# Substitutions in a nanobody modelled against a gammaproteobacterial transcriptional regulator

Target, a transcriptional regulator from Gammaproteobacteria (possibly a single domain): MVVVIDGLSQLEYDRTKPLPHKQQLALDRMDLKMDQGIQLPAGRQDSPNSLQRAQFVALQLIQAVEDGNEPMAAATCAYLAERIPELQQIMAEHKPTGMHLDLVFDRPFMNEMKIEFFDPSGAQ

Starting nanobody: EVQLVESGGGLVQPGRSLTLSCAASGFDVRSAWLGWYRQAPGKQRELVAAILFRTPTYADSVKGRFTISRDNAKNSIYLQMNSLRPEDTALYYCAADDFSDGSEYWGQGTQVTVSS

Folding the sequences together gives this model.
Amino acid sequence: MVVVIDGLSQLEYDRTKPLPHKQQLALDRMDLKMDQGIQLPAGRQDSPNSLQRAQFVALQLIQAVEDGNEPMAAATCAYLAERIPELQQIMAEHKPTGMHLDLVFDRPFMNEMKIEFFDPSGAQ
Amino acid sequence: EVQLVESGGGLVQPGRSLTLSCAASGFDVRSAWLGWYRQAPGKQRELVAAILFRTPTYADSVKGRFTISRDNAKNSIYLQMNSLRPEDTALYYCAADDFSDGSEYWGQGTQVTVSS
Repeated sequence: MVVVIDGLSQLEYDRTKPLPHKQQLALDRMDLKMDQGIQLPAGRQDSPNSLQRAQFVALQLIQAVEDGNEPMAAATCAYLAERIPELQQIMAEHKPTGMHLDLVFDRPFMNEMKIEFFDPSGAQ
Repeated sequence: EVQLVESGGGLVQPGRSLTLSCAASGFDVRSAWLGWYRQAPGKQRELVAAILFRTPTYADSVKGRFTISRDNAKNSIYLQMNSLRPEDTALYYCAADDFSDGSEYWGQGTQVTVSS
């Protein structure tokens, strides 16, 4: 799973490495805190579903990467990778209207080639 | 070594305010999911407020009355409790989730008593 900001790879998460049991329990506690409700750009969600939680955690992941907050980036990456196993990329693009966030399931990022032919926001 | 130390509890009259403090050491408060919990005698511990990175959340029973905040320079979190009610009487705990080792850290608690 790759985190991409403005077309550039920032972080990779290796799903082949097993997550220790105590860290799996920490992900469950993250869900317990979100059970109280989360704030999304579209509005507050008092009973968030798994996709709404993924959107919320992905926003925090991008903020953590941009802030250089490595422990928080690790926690939020692990959450997304474990809760959404088919997730390939988290893409963020800063536009004049604000940050645009996409969850990509259908293709991996080609970071070794730095492919710049695609618009990550969905123009393929 | 991780430590969380709560302070600011006490006896107050209904309708008054208190500020609880939680001083953290051994980790950065920016790098954890932090929360305030409370436990009344004979009750289960309940989450009162949490900061999920930059976003606060609150239990319905305290929404609009309590405010959680973080001071990164002091490596501390706070709970501002306004319009206190007798049902807010409890032992209040600060807690942190550290994903790096999967540990949950707790302070010793500070007593808040709201009584006439």

The target site was mostly helical, with nonpolar residues (Met30, Met34, Phe56, Pro71, Met72) among polar ones (Lys22, Arg29, Lys33, Gln60, Asp67). All structures and outcomes were computed, with no affinity measurements behind them. Numbering is sequential along each chain and follows no antibody scheme. Every substitution was made in the binder, on the running best.

## 1. p.Arg54Thr

Arg54 in CDR2 formed a salt bridge with target Asp67. The mutant was predicted to bind on par with the running best. Thr54 hydrogen-bonded to target Gln60, perhaps offsetting the lost charge pair, and was not kept.

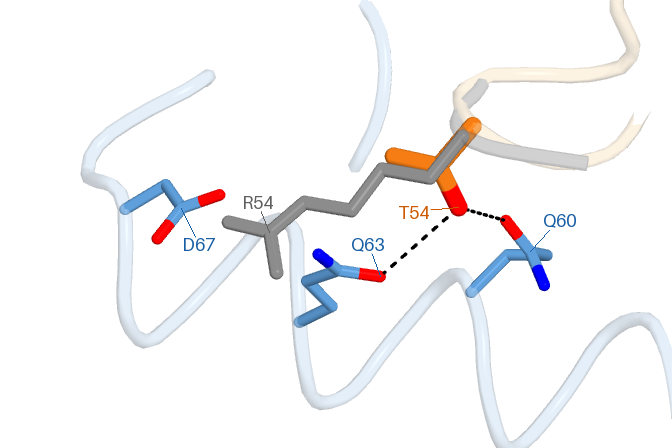
p.Arg54Thr, with the old side chain gray, the new one orange, and target Gln60, Gln63 and Asp67 blue. In every panel, a dashed line is a polar contact in that particular model; the text goes by what most predictions agree on, which may be fewer bonds.

## 2. p.Ser31Ala/p.Asp97Glu

Ser31 in CDR1 hydrogen-bonded to target Asn69 and touched Pro71, while Asp97 in CDR3 paired with target Arg29 and Lys33. Computed binding was weaker than that of the running best. Glu97 retained the salt bridges, but Ala31 lost the hydrogen bond and the pose shifted. The longer acid may have displaced the binder, although neither substitution was isolated.

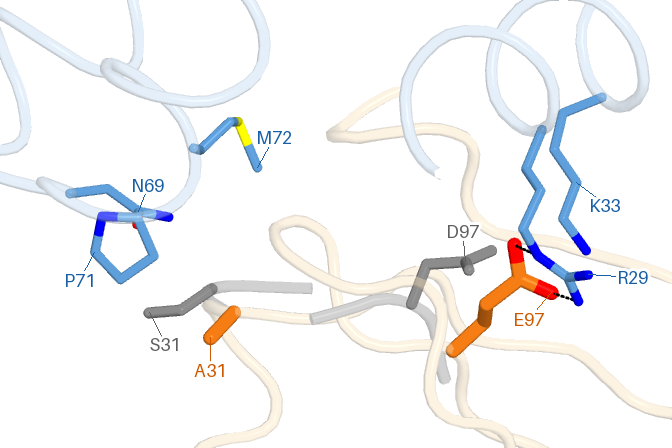
p.Ser31Ala/p.Asp97Glu with target Arg29, Lys33, Asn69 and Pro71.

## 3. p.Thr57Ala/p.Phe99Tyr

Thr57 in CDR2 hydrogen-bonded to the target Gly37 backbone, and Phe99 in CDR3 lay against target Gln23, Leu27, Ala74, Ala75 and Ala78. The modelled mutant appeared to bind less tightly. Ala57 only grazed the target, and Tyr99 moved to hydrogen-bond with target Lys33. Either the missing threonine hydroxyl or the relocated ring could have been responsible.

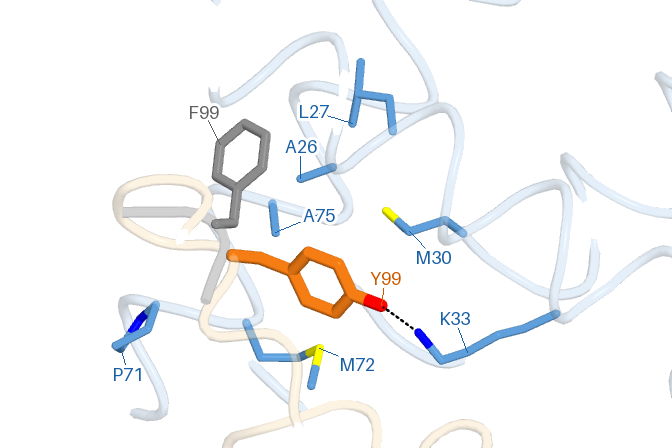
p.Phe99Tyr with target Ala26, Met30, Lys33 and Ala75.

## 4. p.Arg30Met/p.Phe99Leu

Arg30 in CDR1 and Phe99 made backbone hydrogen bonds to target Asn69 and Gln23, respectively. The change was predicted to reduce affinity. The bond to Asn69 survived, but Leu99 left target Gln23 and Leu27 and lay against Met30, Met72 and Ala75, possibly because it lacked the ring's reach.

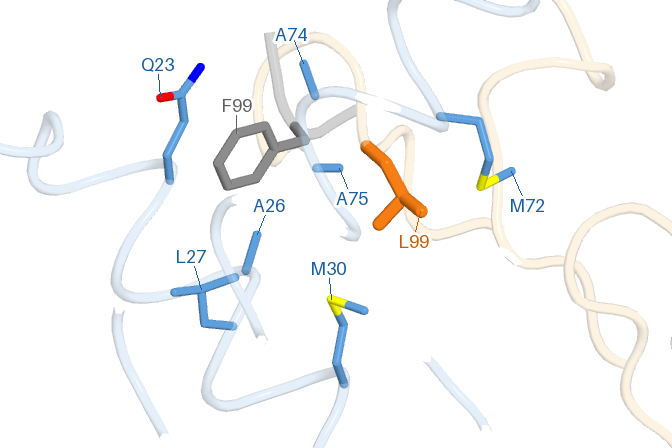
p.Phe99Leu with target Gln23, Leu27, Met30 and Met72.

## 5. p.Thr55Asn/p.Phe99Val

Thr55 in CDR2 touched target Phe56, and Phe99 spanned the target helices bearing Leu27 and Ala75. With both replaced, the binder was expected to prove inferior. Asn55 added a hydrogen bond to target Gln60, but Val99 reached only target Pro71, Met72 and Ala75. Losing the link between helices may have outweighed the new bond.

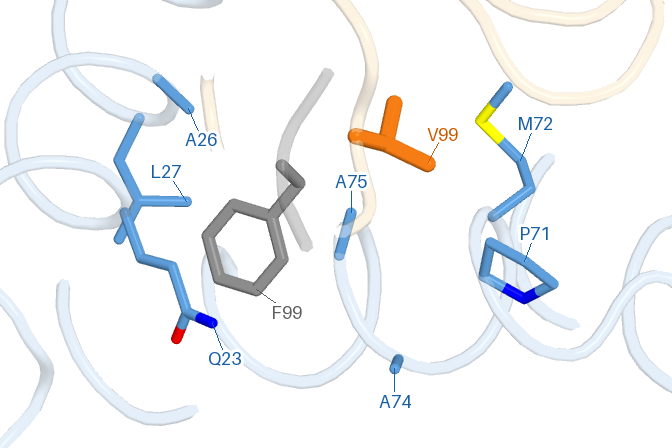
p.Phe99Val with target Leu27, Pro71, Met72 and Ala75.

## 6. p.Thr57Tyr

Thr57, the hydrogen-bond partner of target Gly37, was replaced alone. Contact with the target was predicted to weaken. Tyr57 rested on target Gln36 without that bond, and binder framework residue Leu47 lost its hold on target Lys33 and its bond to Gln36. A short hydroxyl-bearing side chain probably suited this loop better.

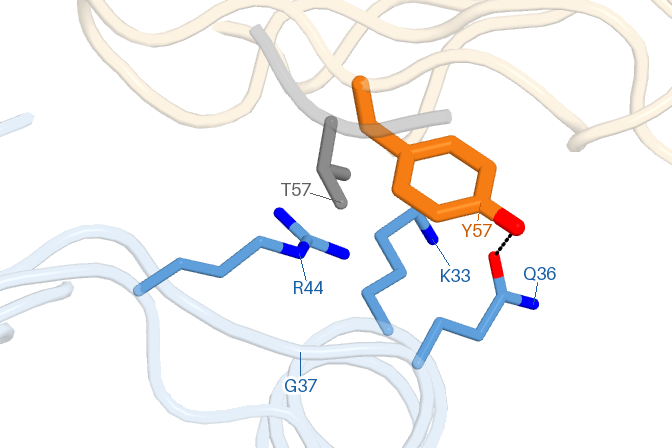
p.Thr57Tyr with target Lys33, Gln36 and Gly37.

## 7. p.Thr55Ser

Thr55 sat against the ring of target Phe56. The mutant was computed to be a better binder than the running best and was carried forward. Ser55 kept that contact, and binder Arg54 gained packing against target Gln63. Removing the methyl group may have let CDR2 settle closer.

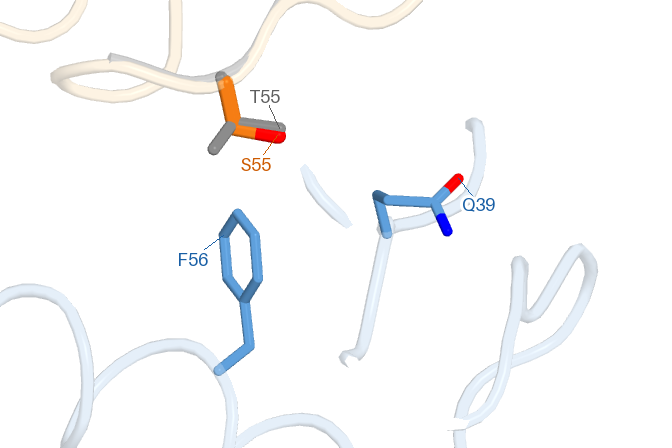
p.Thr55Ser with target Gln39 and Phe56.

## 8. p.Trp33His/p.Leu52Ile

Trp33 in CDR1 and Leu52 in CDR2 both touched target Lys33, Met34 and Phe56 and hydrogen-bonded to Gln60. Predicted binding was weaker than that of the running best. His33 reached only target Met30 and Lys33, Ile52 kept its packing, and neither bonded to Gln60. The smaller ring probably covered the nonpolar surface less well.

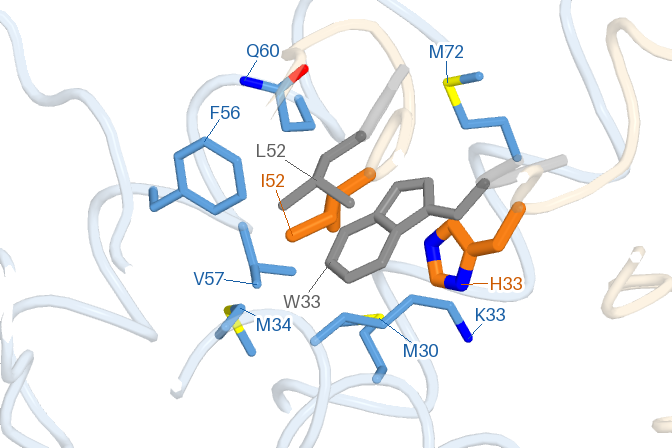
p.Trp33His/p.Leu52Ile with target Met30, Lys33, Met34, Phe56 and Gln60.

## 9. p.Phe53Leu/p.Gly102Ala

Phe53 in CDR2 contacted target Gln60, Gln63, Ala64 and Met72, while Gly102 in CDR3 offered only a backbone hydrogen bond to target Arg29. In the model, the mutant appeared to bind more tightly, and both substitutions were kept. Leu53 preserved most of the packing, and Ala102 retained the bond while reaching target Lys22 and Gln23. The added methyl plausibly filled a gap, but its contribution was not isolated.

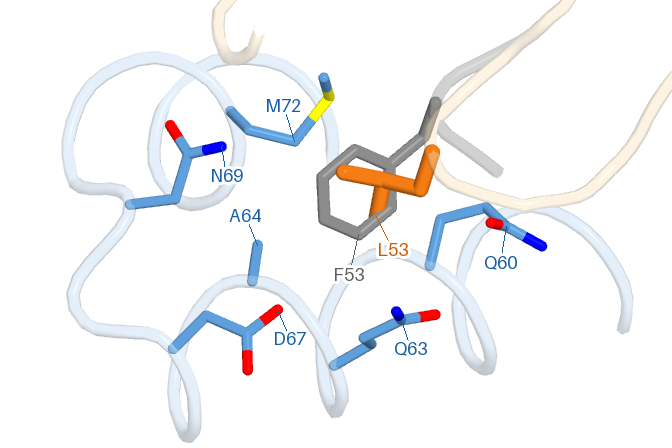
p.Phe53Leu with target Gln60, Gln63, Ala64 and Met72.

## 10. p.Arg30Gln/p.Ser100Ala

The Arg30 backbone bonded to target Asn69, and Ser100 in CDR3 touched target Pro71. The change was computed to be affinity-neutral and was not adopted. Both contacts persisted, suggesting that neither needed the original side chain.

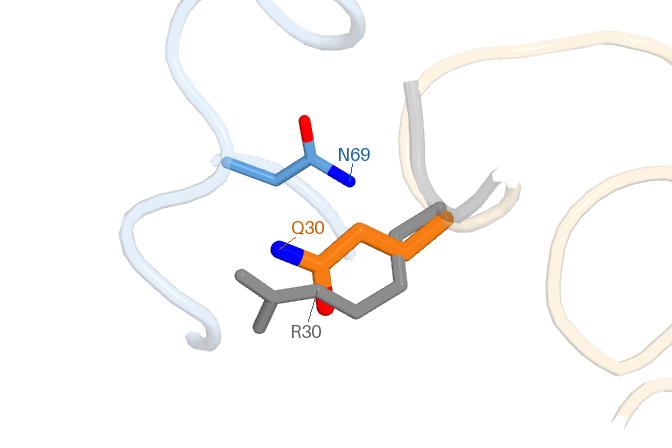
p.Arg30Gln with target Asn69.

## 11. p.Ser31His/p.Ala50Trp

Ser31 now touched only target Pro71, and Ala50 in CDR2 scarcely reached target Lys33. With these substitutions installed, the binder was expected to prove superior, and it became the running best. His31 stayed on Pro71, while Trp50 lay against target Lys33, Ile38 and Phe56 and hydrogen-bonded to the Lys33 backbone. The indole probably filled unused space, though His31 may also have contributed.

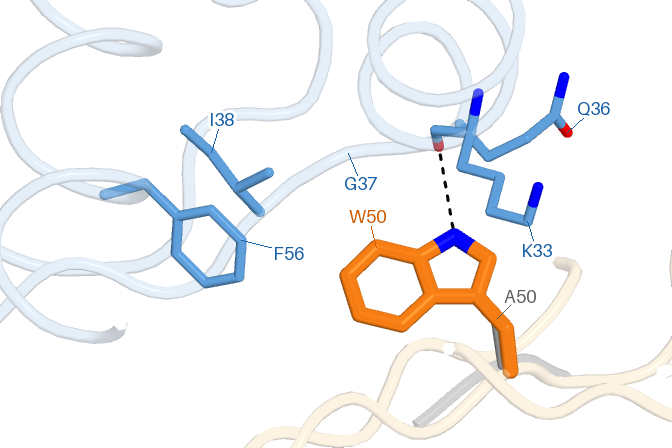
p.Ala50Trp with target Lys33, Ile38 and Phe56.

## 12. p.Ala102Leu/p.Ser103Gly

Ala102 contacted target Lys22, Gln23 and Arg29, and its CDR3 neighbour Ser103 hydrogen-bonded to target Lys22. Binding was predicted to weaken greatly. Leu102 found no stable contact, Gly103 only brushed target Arg29, and binder Trp50 let go of target Lys33. Extra bulk beside a flexible glycine may have dislodged the loop.

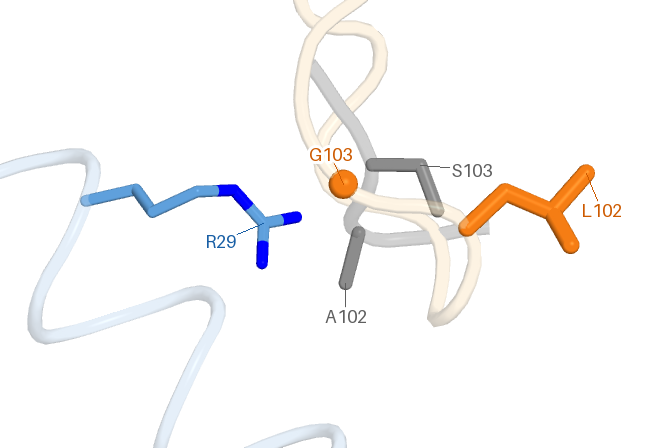
p.Ala102Leu/p.Ser103Gly with target Arg29, the old binder laid onto the new pose.

## 13. p.Trp33Glu/p.Leu53Ser

Trp33 covered target Met30, Lys33, Met34 and Phe56, and Leu53 touched target Gln60, Gln63 and Met72. The mutant was modelled as a poorer binder than the running best. Glu33 formed a salt bridge with target Lys33, and Ser53 contacted only target Gln60, adding a backbone hydrogen bond. These polar gains apparently did not replace the lost nonpolar packing.

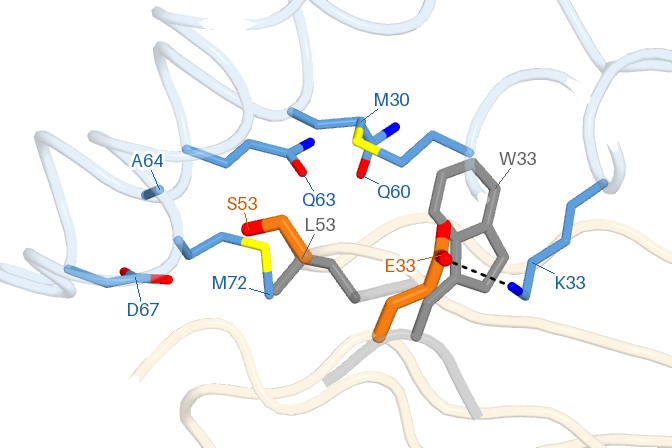
p.Trp33Glu/p.Leu53Ser with target Met30, Lys33, Gln60 and Met72.

## 14. p.Trp33Glu

Trp33, which lay across target Met30, Lys33, Met34 and Phe56, was replaced alone. Computed binding was weaker than that of the running best. Glu33 again paired with target Lys33 but left the other residues. This substitution was therefore harmful by itself, probably because a salt bridge could not compensate for the loss of a buried indole.

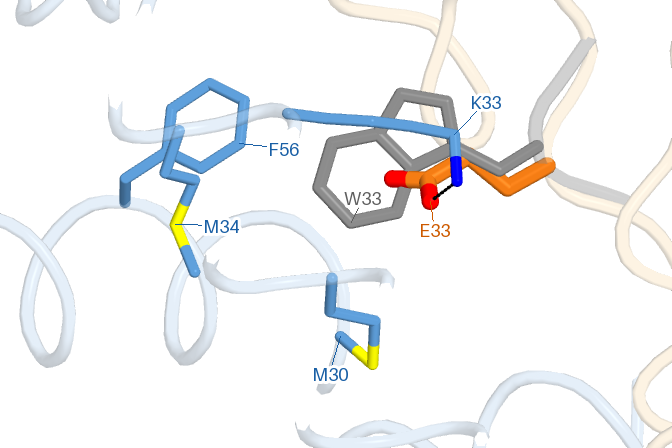
p.Trp33Glu with target Met30, Lys33, Met34 and Phe56.

## 15. p.Leu53Trp/p.Phe99Tyr

Leu53 touched target Gln60, Gln63 and Met72, while Phe99 by now lay on target Met30, Pro71, Met72 and Ala75. The mutant was predicted to bind about as tightly and was not kept. Trp53 hydrogen-bonded to target Asp67, and Tyr99 moved toward target Gln23 and Leu27. Binder Trp33 lost target Met34 and Phe56, so gains and losses may have cancelled.

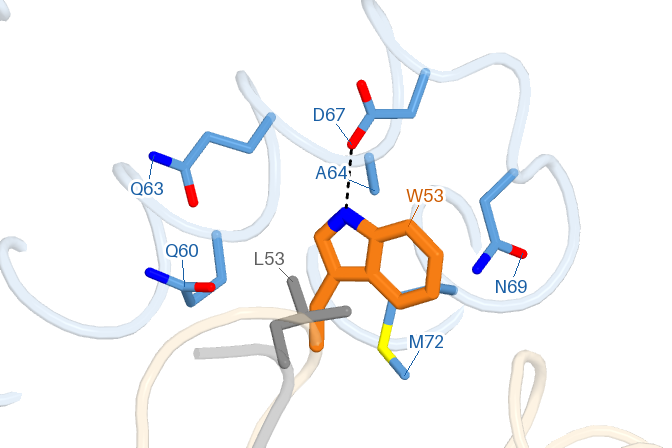
p.Leu53Trp with target Gln63, Asp67, Asn69 and Met72.

## 16. p.Trp33Lys/p.Ala102Phe

Trp33 covered target Lys33 and its nonpolar neighbours, and Ala102 sat against target Lys22 and Gln23. The change was computed to reduce affinity sharply. Phe102 kept the alanine's contacts and added target Ala26, whereas the binder's new lysine touched only target Lys33. Lost packing and adjacent positive charges were plausible causes, although a cost from Phe102 could not be excluded.

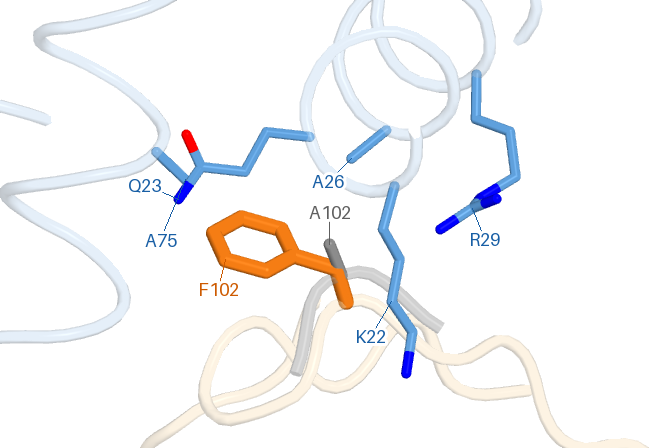
p.Ala102Phe with target Lys22, Gln23, Ala26 and Arg29.

## Final design and target preferences

The best design carried p.Ser31His/p.Ala50Trp/p.Phe53Leu/p.Thr55Ser/p.Gly102Ala. It was predicted to bind far better than the starting nanobody, with a confidently modelled interface.

Final nanobody: EVQLVESGGGLVQPGRSLTLSCAASGFDVRHAWLGWYRQAPGKQRELVAWILLRSPTYADSVKGRFTISRDNAKNSIYLQMNSLRPEDTALYYCAADDFSDASEYWGQGTQVTVSS

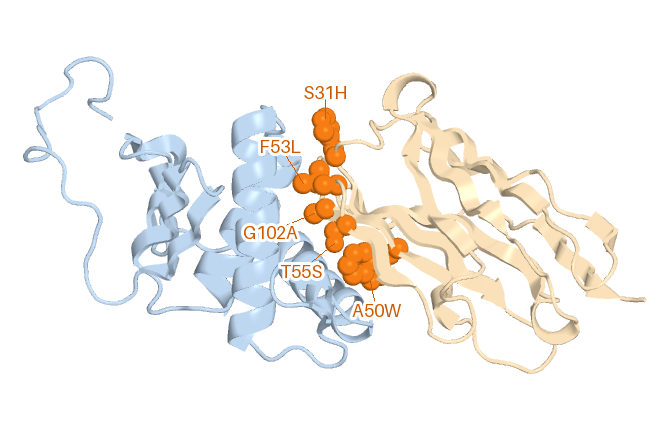
The final complex, with the target pale blue, the binder pale orange and the substituted side chains as orange spheres.

The predictions favored a nonpolar core, with binder Trp33, Trp50, Leu52 and Phe99 covering target Met30, Met34, Ile38, Phe56 and Met72. Position 53 accepted leucine or an aromatic ring. Around this core, they favored small binder residues: serine at 55, threonine at 57 for the target Gly37 backbone, and alanine at 102 and serine at 103 beside target Lys22. Binder Asp97 complemented target Arg29 and Lys33, while positions 30, 54 and 100 tolerated the replacements tried.

The predictions disfavored a smaller or charged residue at binder position 33 and tyrosine at 57. On the weaker evidence of paired substitutions, they also disfavored aliphatic residues at 99 and bulky ones at 102. A new hydrogen bond or salt bridge generally did not make up for lost nonpolar packing.